# Fitting a minibinder to a phage tail protein

How do you cover a greasy patch that has charges all around it? This site on a phage tail protein mixes hydrophobic side chains with acids and bases, spread over helices, strands and a loop. Our 88-residue minibinder meets it with its first and third helices.

Target sequence: MAVTFTNNWKNILDKLESVLEGEFKGALPVYKGSEIPKGVSQAIRLFPLGSIIKEHQDILSETREYSIGVEFVFKEINLTETALDHILRYVSRIQLLIRKNSTMTLADSTNAWNGRIETEEFSTDEESGANTTSWEFKCSHAYIVT

Starting binder: SRYESLMKRLRFLIKFLDEFGDEIEDKLSDDVTNEEDFEEVAEEFKEILLEEVEKSGEGFSDKEIEDVLDDLVKVLRHLWEMIKEERQ

This is the structural model for those sequences.
């Protein structure tokens, strides 16, 4: 019997990207990496944070919990009431969208479940004008040794 | 300053939405079918927000309280619109 390994990270990140792009289309491009291009005024960044084993279901399977960083970046040097409204509108919609997609069907037809937002942080950089809201997204997925 | 007031309101609401997001989604999805329902749910969350402001000890002025309550209602309305669009 051959042991195979599934790239759950890619499948989960790709699906989360698809969910976000499906809602926001071109308004919020999604980058899986460290930097947003200079000409982009707002975007989402996705990046893996880690995974842990939550539960062994039997000798051939386990449940893993995956943690993914989600950042909403809005570049605006001069925060105004309009900028505040804009940030809150996008932040609240991202949170709701993620909560409504707590179960995600991945490209290999398996499911990631119990998707949720934990830890939240907001920061701003006056020099670049970057206003960043960051979340830790967590979900569960089965890992089966075959 | 104005910048400091905007940042205080923004940071507070982002944290509020994170802490109460599940309750907000549940109430807007289950209990709101019309504008009167929305107004009742909005009043409930405004009361919760005021309790959280008091607990925080951040010292919101009367103006800042008025503003953050208005911000909250705007956010709740955006979320309700999103929920309604999903049902189409």
């Amino acid at each position: 019997m051959a042991v195979t390994f599934t790239n759950n990270w890619k499948n989960i990140l790709d699906k989360l990207e698809s969910v976000l792009e499906g809602e926001f289309k071109g308004a919020l491009p999604v980058y899986k990496g460290s930097e947003i291009p200079k000409g982009v005024s707002q975007a989402i960044r996705l990046f893996p944070l880690g995974s842990i084993i939550k539960e062994h279901q039997d000798i051939l399977s386990e449940t893993r919990e995956y943690s993914i960083g989600v950042e909403f970046v809005f570049k605006e040097i001069n925060l105004t009431e309009t900028a505040l409204d804009h940030i809150l509108r996008y932040v609240s919609r991202i949170q709701l969208l993620i909560r409504k997609n707590s179960t995600m069907t991945l490209a290999d037809s398996t499911n990631a479940w119990n998707g949720r937002i934990e830890t939240e942080e907001f920061s701003t950089d006056e020099e670049s004008g970057a206003n960043t809201t960051s979340w830790e997204f967590k979900c569960s997925h089965a890992y089966i040794v075959t | 300053s104005r910048y400091e007031s905007l940042m205080k309101r923004l940071r507070f609401l982002i944290k509020f939405l994170d802490e109460f997001g599940d309750e907000i989604e549940d109430k807007l999805s289950d209990d709101v079918t019309n504008e009167e329902d929305f107004e009742e749910v909005a009043e409930e969350f405004k009361e919760i927000l005021l309790e959280e402001v008091e607990k925080s000890g951040e010292g919101f002025s009367d103006k800042e309280i008025e503003d953050v309550l208005d911000d909250l209602v705007k956010v709740l309305r955006h979320l309700w619109e999103m929920i309604k669009e999903e049902r189409q």

All structures and binding effects here are computed predictions; none is measured. Each candidate modifies the running best, and its replacements carry forward only if it improves on that design.

## The hydrophobic center and its rim

Problem: By your best estimate, do L6F and L17Y strengthen, weaken or preserve binding?

Solution: They weaken it greatly, by this estimate. Binder Leu6 normally rests against target Thr80, Glu81 and Leu84, and binder Leu17 against target Ser92. The rings may be too bulky, but no reliable complex emerges to confirm that.

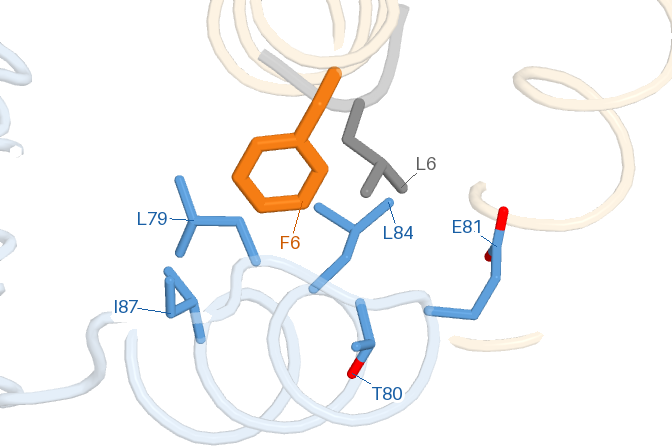
L6F near target Glu81 and Leu84, with the old side chain gray, the new one orange and target residues blue. The close-ups each come from a single predicted structure, whose polar contacts are dashed; the text counts only contacts that most of the models share.

Problem: What is the expected outcome of L10K with D18Q?

Solution: Binding is likely impaired. Binder Leu10 nestles among target Ile87, Leu88 and Phe122, and lysine loses the latter two. Putting a charge in this oily patch probably outweighs any relief from removing binder Asp18 beside target Glu120.

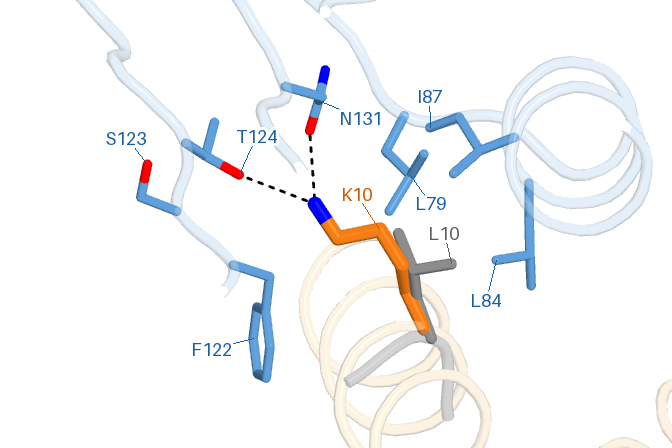
L10K near target Leu84, Ile87 and Phe122.

Problem: Before L6E and L79F go on the order sheet, are they predicted to hurt binding?

Solution: Yes, predicted binding suffers badly, and the binder cannot be placed reliably. Its new Glu6 might repel target Glu81, while phenylalanine might crowd the spot where binder Leu79 meets target Ser92 and Leu96.

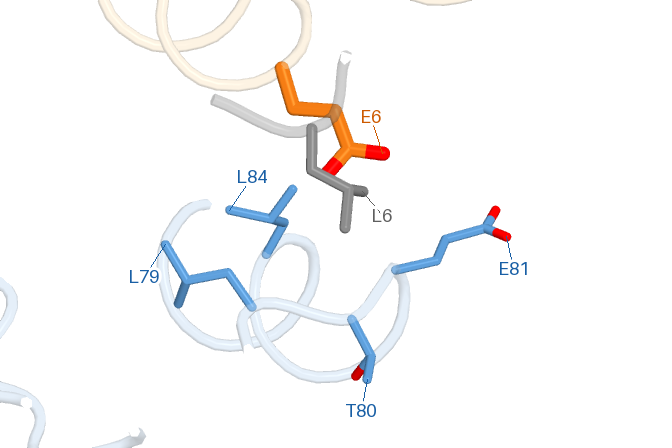
L6E near target Thr80, Glu81 and Leu84.

Problem: Is weaker binding predicted for Y3F with I14T?

Solution: Yes, weaker binding is predicted. Binder Phe3 still touches target Leu79. Binder Thr14 keeps target Val91 and Phe122 and hydrogen-bonds to Glu120, but loses Thr133. Binder Arg11 also gives up its hydrogen bond to the target backbone, which may contribute.

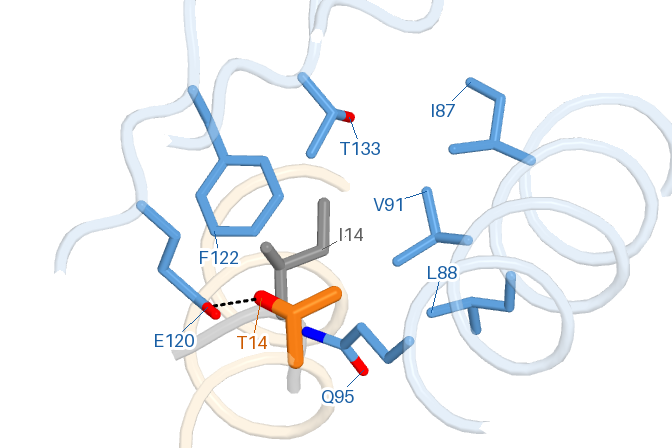
I14T near target Val91, Glu120 and Thr133.

Problem: Imagine the running best with only I14V and L79S changed. How would predicted affinity compare?

Solution: Predicted affinity is much lower, with no dependable bound structure. Both side chains shrink, plausibly loosening the packing of binder position 14 on target Phe122 and position 79 on target Leu96.

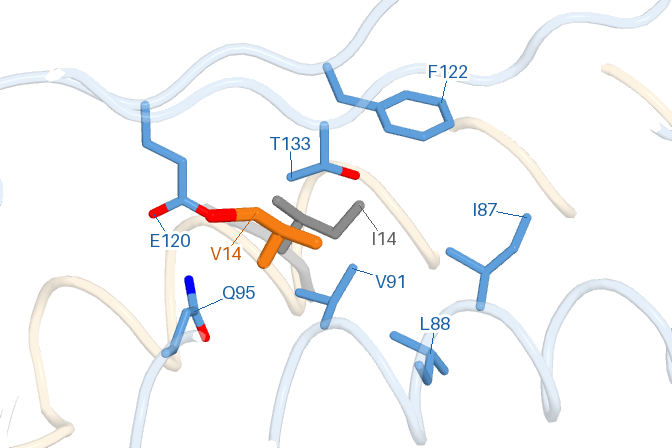
I14V near target Val91 and Phe122.

Problem: What is your best estimate for R9M, L10Y, V75L and M82F together?

Solution: Much weaker binding is predicted. Binder Arg9 can no longer form its salt bridge to target Glu81, and larger groups replace Leu10 and Val75 against target Leu88, and Met82 against target Leu96. Crowding is plausible, though the bound arrangement is uncertain.

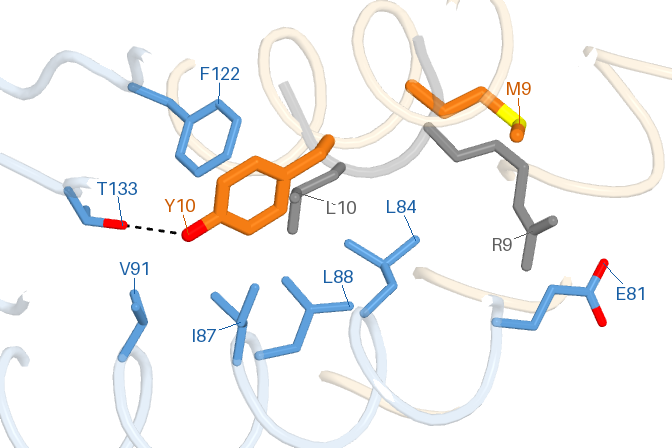
L10Y and R9M near target Glu81, Leu88 and Phe122.

Problem: What should we expect from R2L, S29W, L79S and M82R?

Solution: Binding is likely severely impaired, and no convincing complex forms in the model. Binder Arg2 and Ser29 only graze the target, so suspicion falls on binder Leu79 and Met82, whose hydrophobic cover over target Leu96 turns polar.

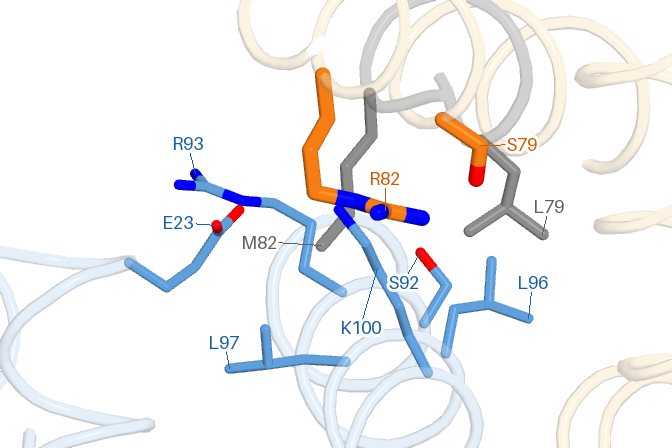
M82R and L79S near target Arg93, Leu96 and Leu97.

Problem: Before I order Y3F with K74R, is the pair expected to hurt binding?

Solution: No, the prediction is essentially neutral. Both replacements conserve their chemistry: binder Phe3 still lies against target Leu79, and binder Arg74 inherits the salt bridge to target Asp85. The starting design remains the running best.

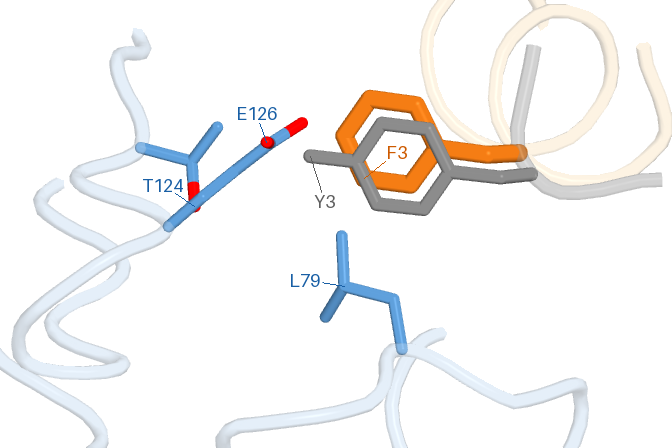
Y3F near target Leu79 and Thr124.

Problem: Would a candidate with L10H and K15E be predicted to bind less well?

Solution: Yes, far weaker binding is predicted, without a trustworthy bound structure. Histidine brings a polar ring to binder Leu10's hydrophobic seat. Binder Lys15 only brushes target Glu120, but an acid there could add repulsion.

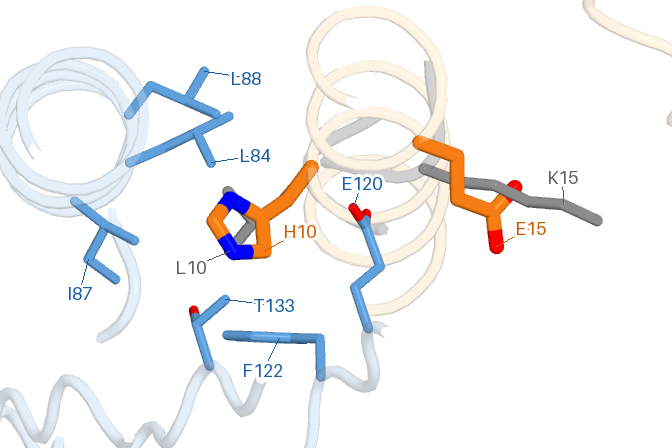
L10H and K15E near target Leu88, Glu120 and Phe122.

## Along the target's strands

Problem: Imagine changing only D18F and S29D. How would modelled affinity compare?

Solution: Predicted affinity is higher, making this the running best. Binder Asp18 sits close to another acid, target Glu120, whereas Phe18 spreads along the strand from Ile117 to Glu120. Binder Asp29 turns a glancing contact with target Lys100 into a salt bridge. Either replacement could supply the gain.

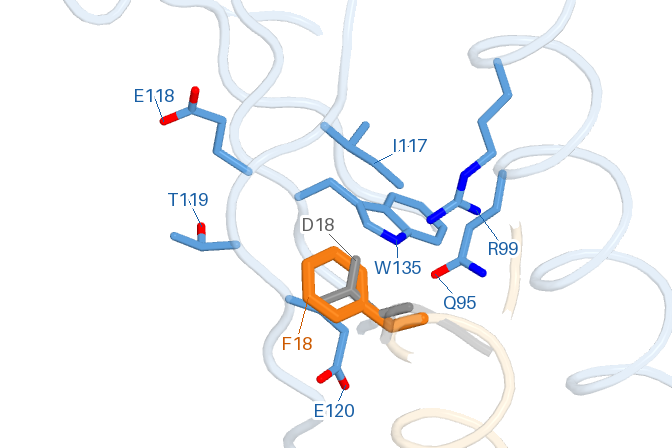
D18F near target Ile117, Glu118, Thr119 and Glu120.

Problem: Would you estimate that Y3Q and I14Q strengthen, weaken or preserve binding?

Solution: They strengthen it, by this estimate, and both carry forward. Binder Gln3 keeps contact with target Leu79 and adds a hydrogen bond to its backbone. Binder Gln14 retains target Val91 and Phe122 while hydrogen-bonding to Thr133. Glutamine seems able to pack with its stem and bond with its tip.

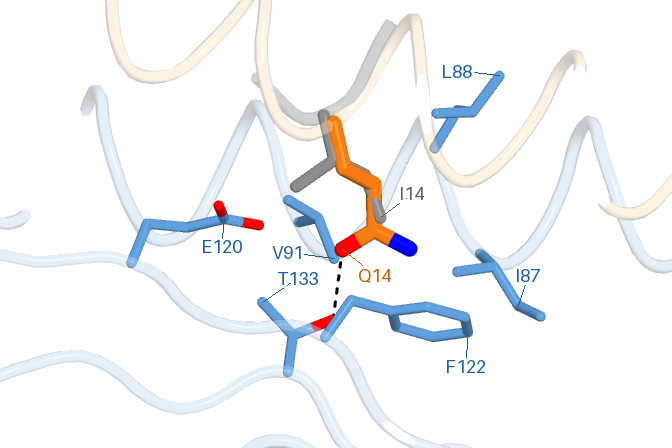
I14Q near target Val91, Phe122 and Thr133.

Problem: What is the expected outcome of Q3S, L10F, F18L and D71L?

Solution: Binding is likely much impaired. Binder Ser3 loses hold of the target loop, and Leu18 keeps only target Ile117 of the former strand contacts. Binder Phe10 retains leucine's partners and Leu71 reaches target Leu88, apparently too little compensation. The salt bridge from binder Arg9 also disappears.

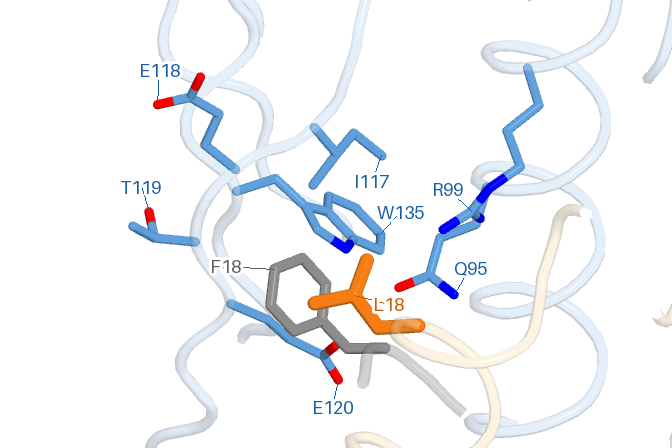
F18L near target Ile117, Glu120 and Trp135.

Problem: Before Q14L and F18D go on the order sheet, do they hurt?

Solution: Yes, predicted binding suffers. Binder Leu14 gains target Leu88 but cannot hydrogen-bond to Thr133. Binder Asp18 surrenders the ring's broad packing and puts a negative charge back beside target Glu120.

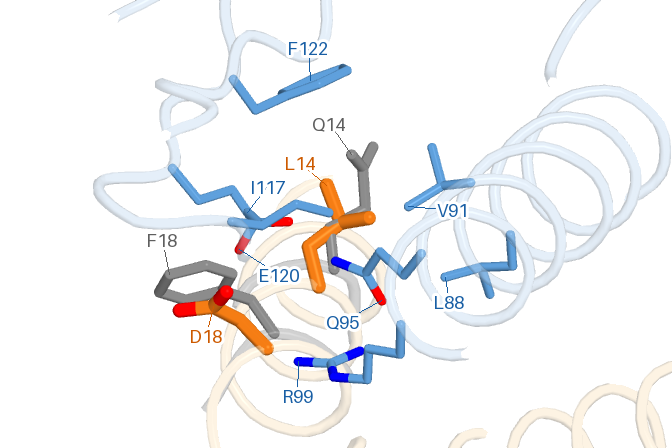
F18D and Q14L near target Leu88, Ile117 and Glu120.

## The charged helix and neighboring strands

Problem: Is weaker binding expected from L13M, E25D, K74R and H78D?

Solution: No, better binding is expected, and this becomes the running best. Binder Met13 keeps target Leu88, while position 25 moves its salt bridge from target Lys100 to Arg99. Binder Arg74 pairs with target Asp85, and position 78 trades a hydrogen bond to that acid for a salt bridge to target Arg93. Better charge matching may explain the joint gain.

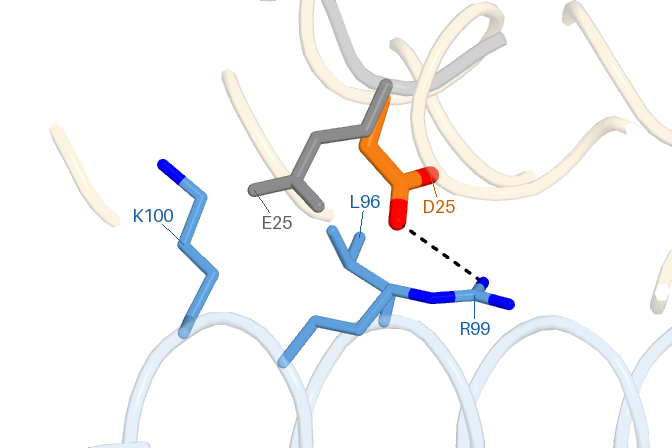
E25D near target Leu96, Arg99 and Lys100.

Problem: Imagine a candidate differing only by Q14L, F18D, D25A and D31V. How would computed affinity compare?

Solution: Predicted affinity is roughly unchanged. The binder loses its hydrogen bond to target Thr133, much of its strand packing and a salt bridge to target Arg99, while position 31 makes no lasting contact either way. The contacts do not explain why Q14L and F18D are tolerated this time.

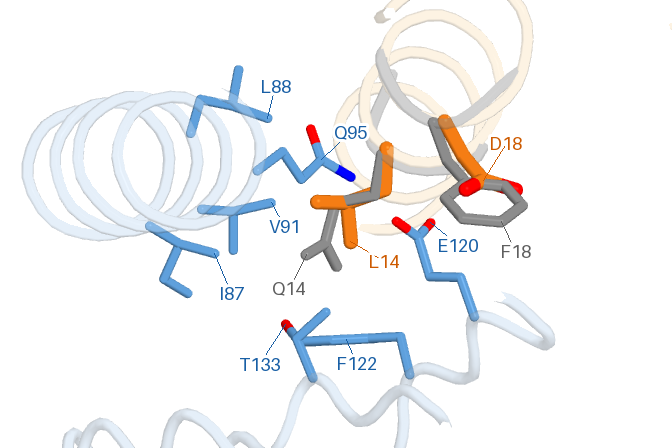
F18D and Q14L near target Val91, Glu120 and Phe122.

Problem: What is your best estimate for L17T with D22G?

Solution: Binding is preserved, by this estimate. Binder position 17 loses a backbone hydrogen bond to target Gln95, and position 22 its salt bridge to target Arg99. Binder Asp25, which also pairs with that arginine, may cushion the loss.

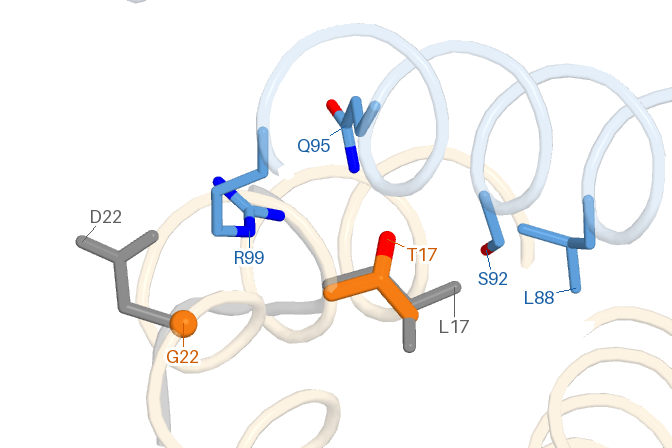
L17T and D22G near target Gln95 and Arg99.

Problem: What should we expect from Q14E with D71N?

Solution: Binding is likely comparable. Binder Glu14 keeps the hydrogen bond to target Thr133 despite the nearby charge of Glu120, and binder Asn71 touches target Leu88 just as aspartate does.

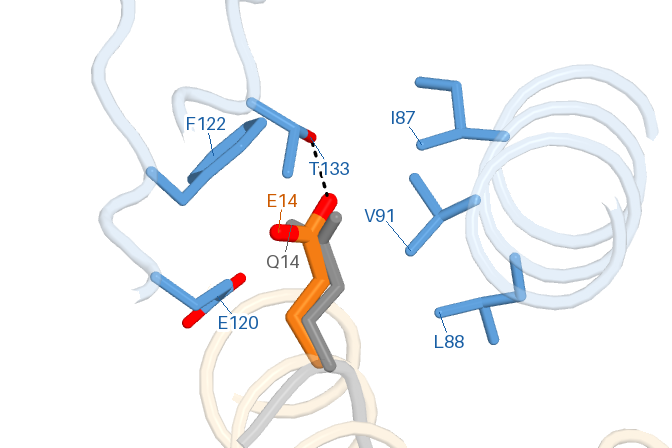
Q14E near target Glu120, Phe122 and Thr133.

Problem: Before I order Q14A with D71R, is the pair expected to hurt binding?

Solution: No, it is predicted to be essentially neutral. Binder Ala14 lets go of target Phe122 and Thr133, while binder Arg71 exchanges contact with target Leu88 for salt bridges to Glu81 and Asp85. Loss and gain may cancel.

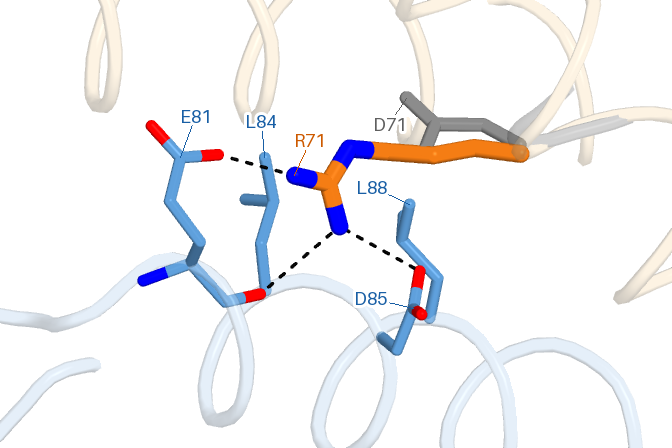
D71R near target Glu81, Leu84 and Asp85.

Problem: Would weaker binding be expected from L10V, R11E, Q14E and E86L?

Solution: No, comparable binding is predicted. Binder Val10 reaches less of the patch than leucine but keeps target Leu84 and Phe122. Binder Glu11 stays against target Phe122, and Glu14 still bonds to target Thr133. That seems sufficient even without binder Glu86's salt bridge to target Lys100.

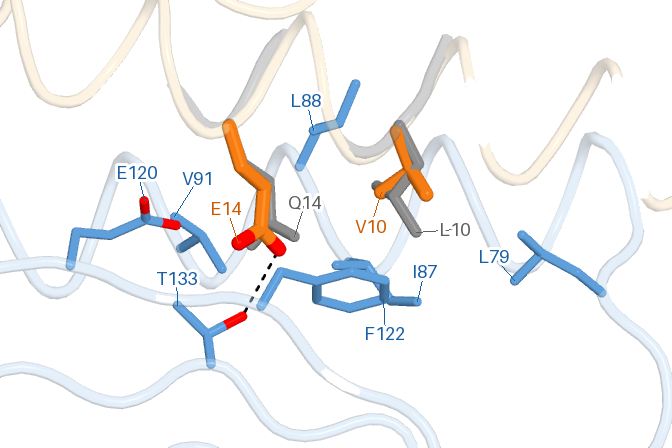
Q14E and L10V near target Ile87, Phe122 and Thr133.

## The whole interface

The overall best design carries Y3Q, L13M, I14Q, D18F, E25D, S29D, K74R and H78D. It is predicted to bind far better than the start, with a confidently modelled interface.

Final binder: SRQESLMKRLRFMQKFLFEFGDEIDDKLDDDVTNEEDFEEVAEEFKEILLEEVEKSGEGFSDKEIEDVLDDLVRVLRDLWEMIKEERQ

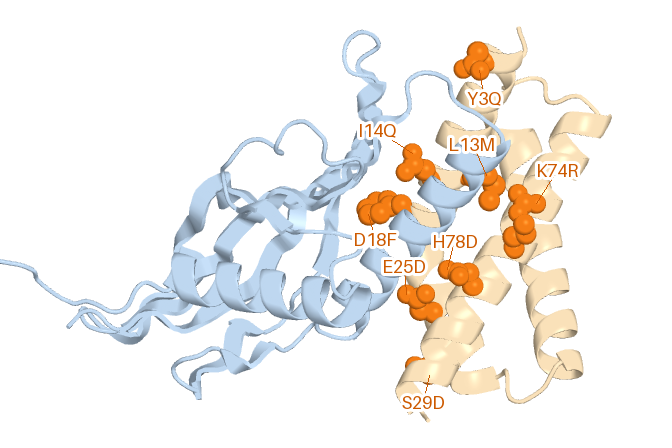
The final complex, with the target pale blue, the binder pale orange and side chains that differ from the start as orange spheres.

The predictions favor an aliphatic center: binder Leu10 against target Leu84, Ile87, Leu88 and Phe122, binder Leu6 by the loop, and binder Leu79 and Met82 over target Leu96. Valine is tolerated at position 10, but every candidate with a charge or ring there fares worse, as does every candidate altering position 6, 79 or 82. Those replacements are best avoided, although each comes with others, so individual blame is uncertain.

Toward the loop and strands, the predictions favor binder Gln3 bonding to the target backbone and Phe18 lying along target Ile117 to Glu120, though the ring is dispensable in one combination. Binder Gln14 can bond to target Thr133, but that position accepts several side chains in the final design.

At the rim, they favor complementary charges: binder Arg9 and Arg74 facing target Glu81 and Asp85, and binder Asp78, Asp25 and Asp29 facing target Arg93, Arg99 and Lys100. Some salt bridges can go at little predicted cost, so preserve the hydrophobic fit first, then match the charges around it.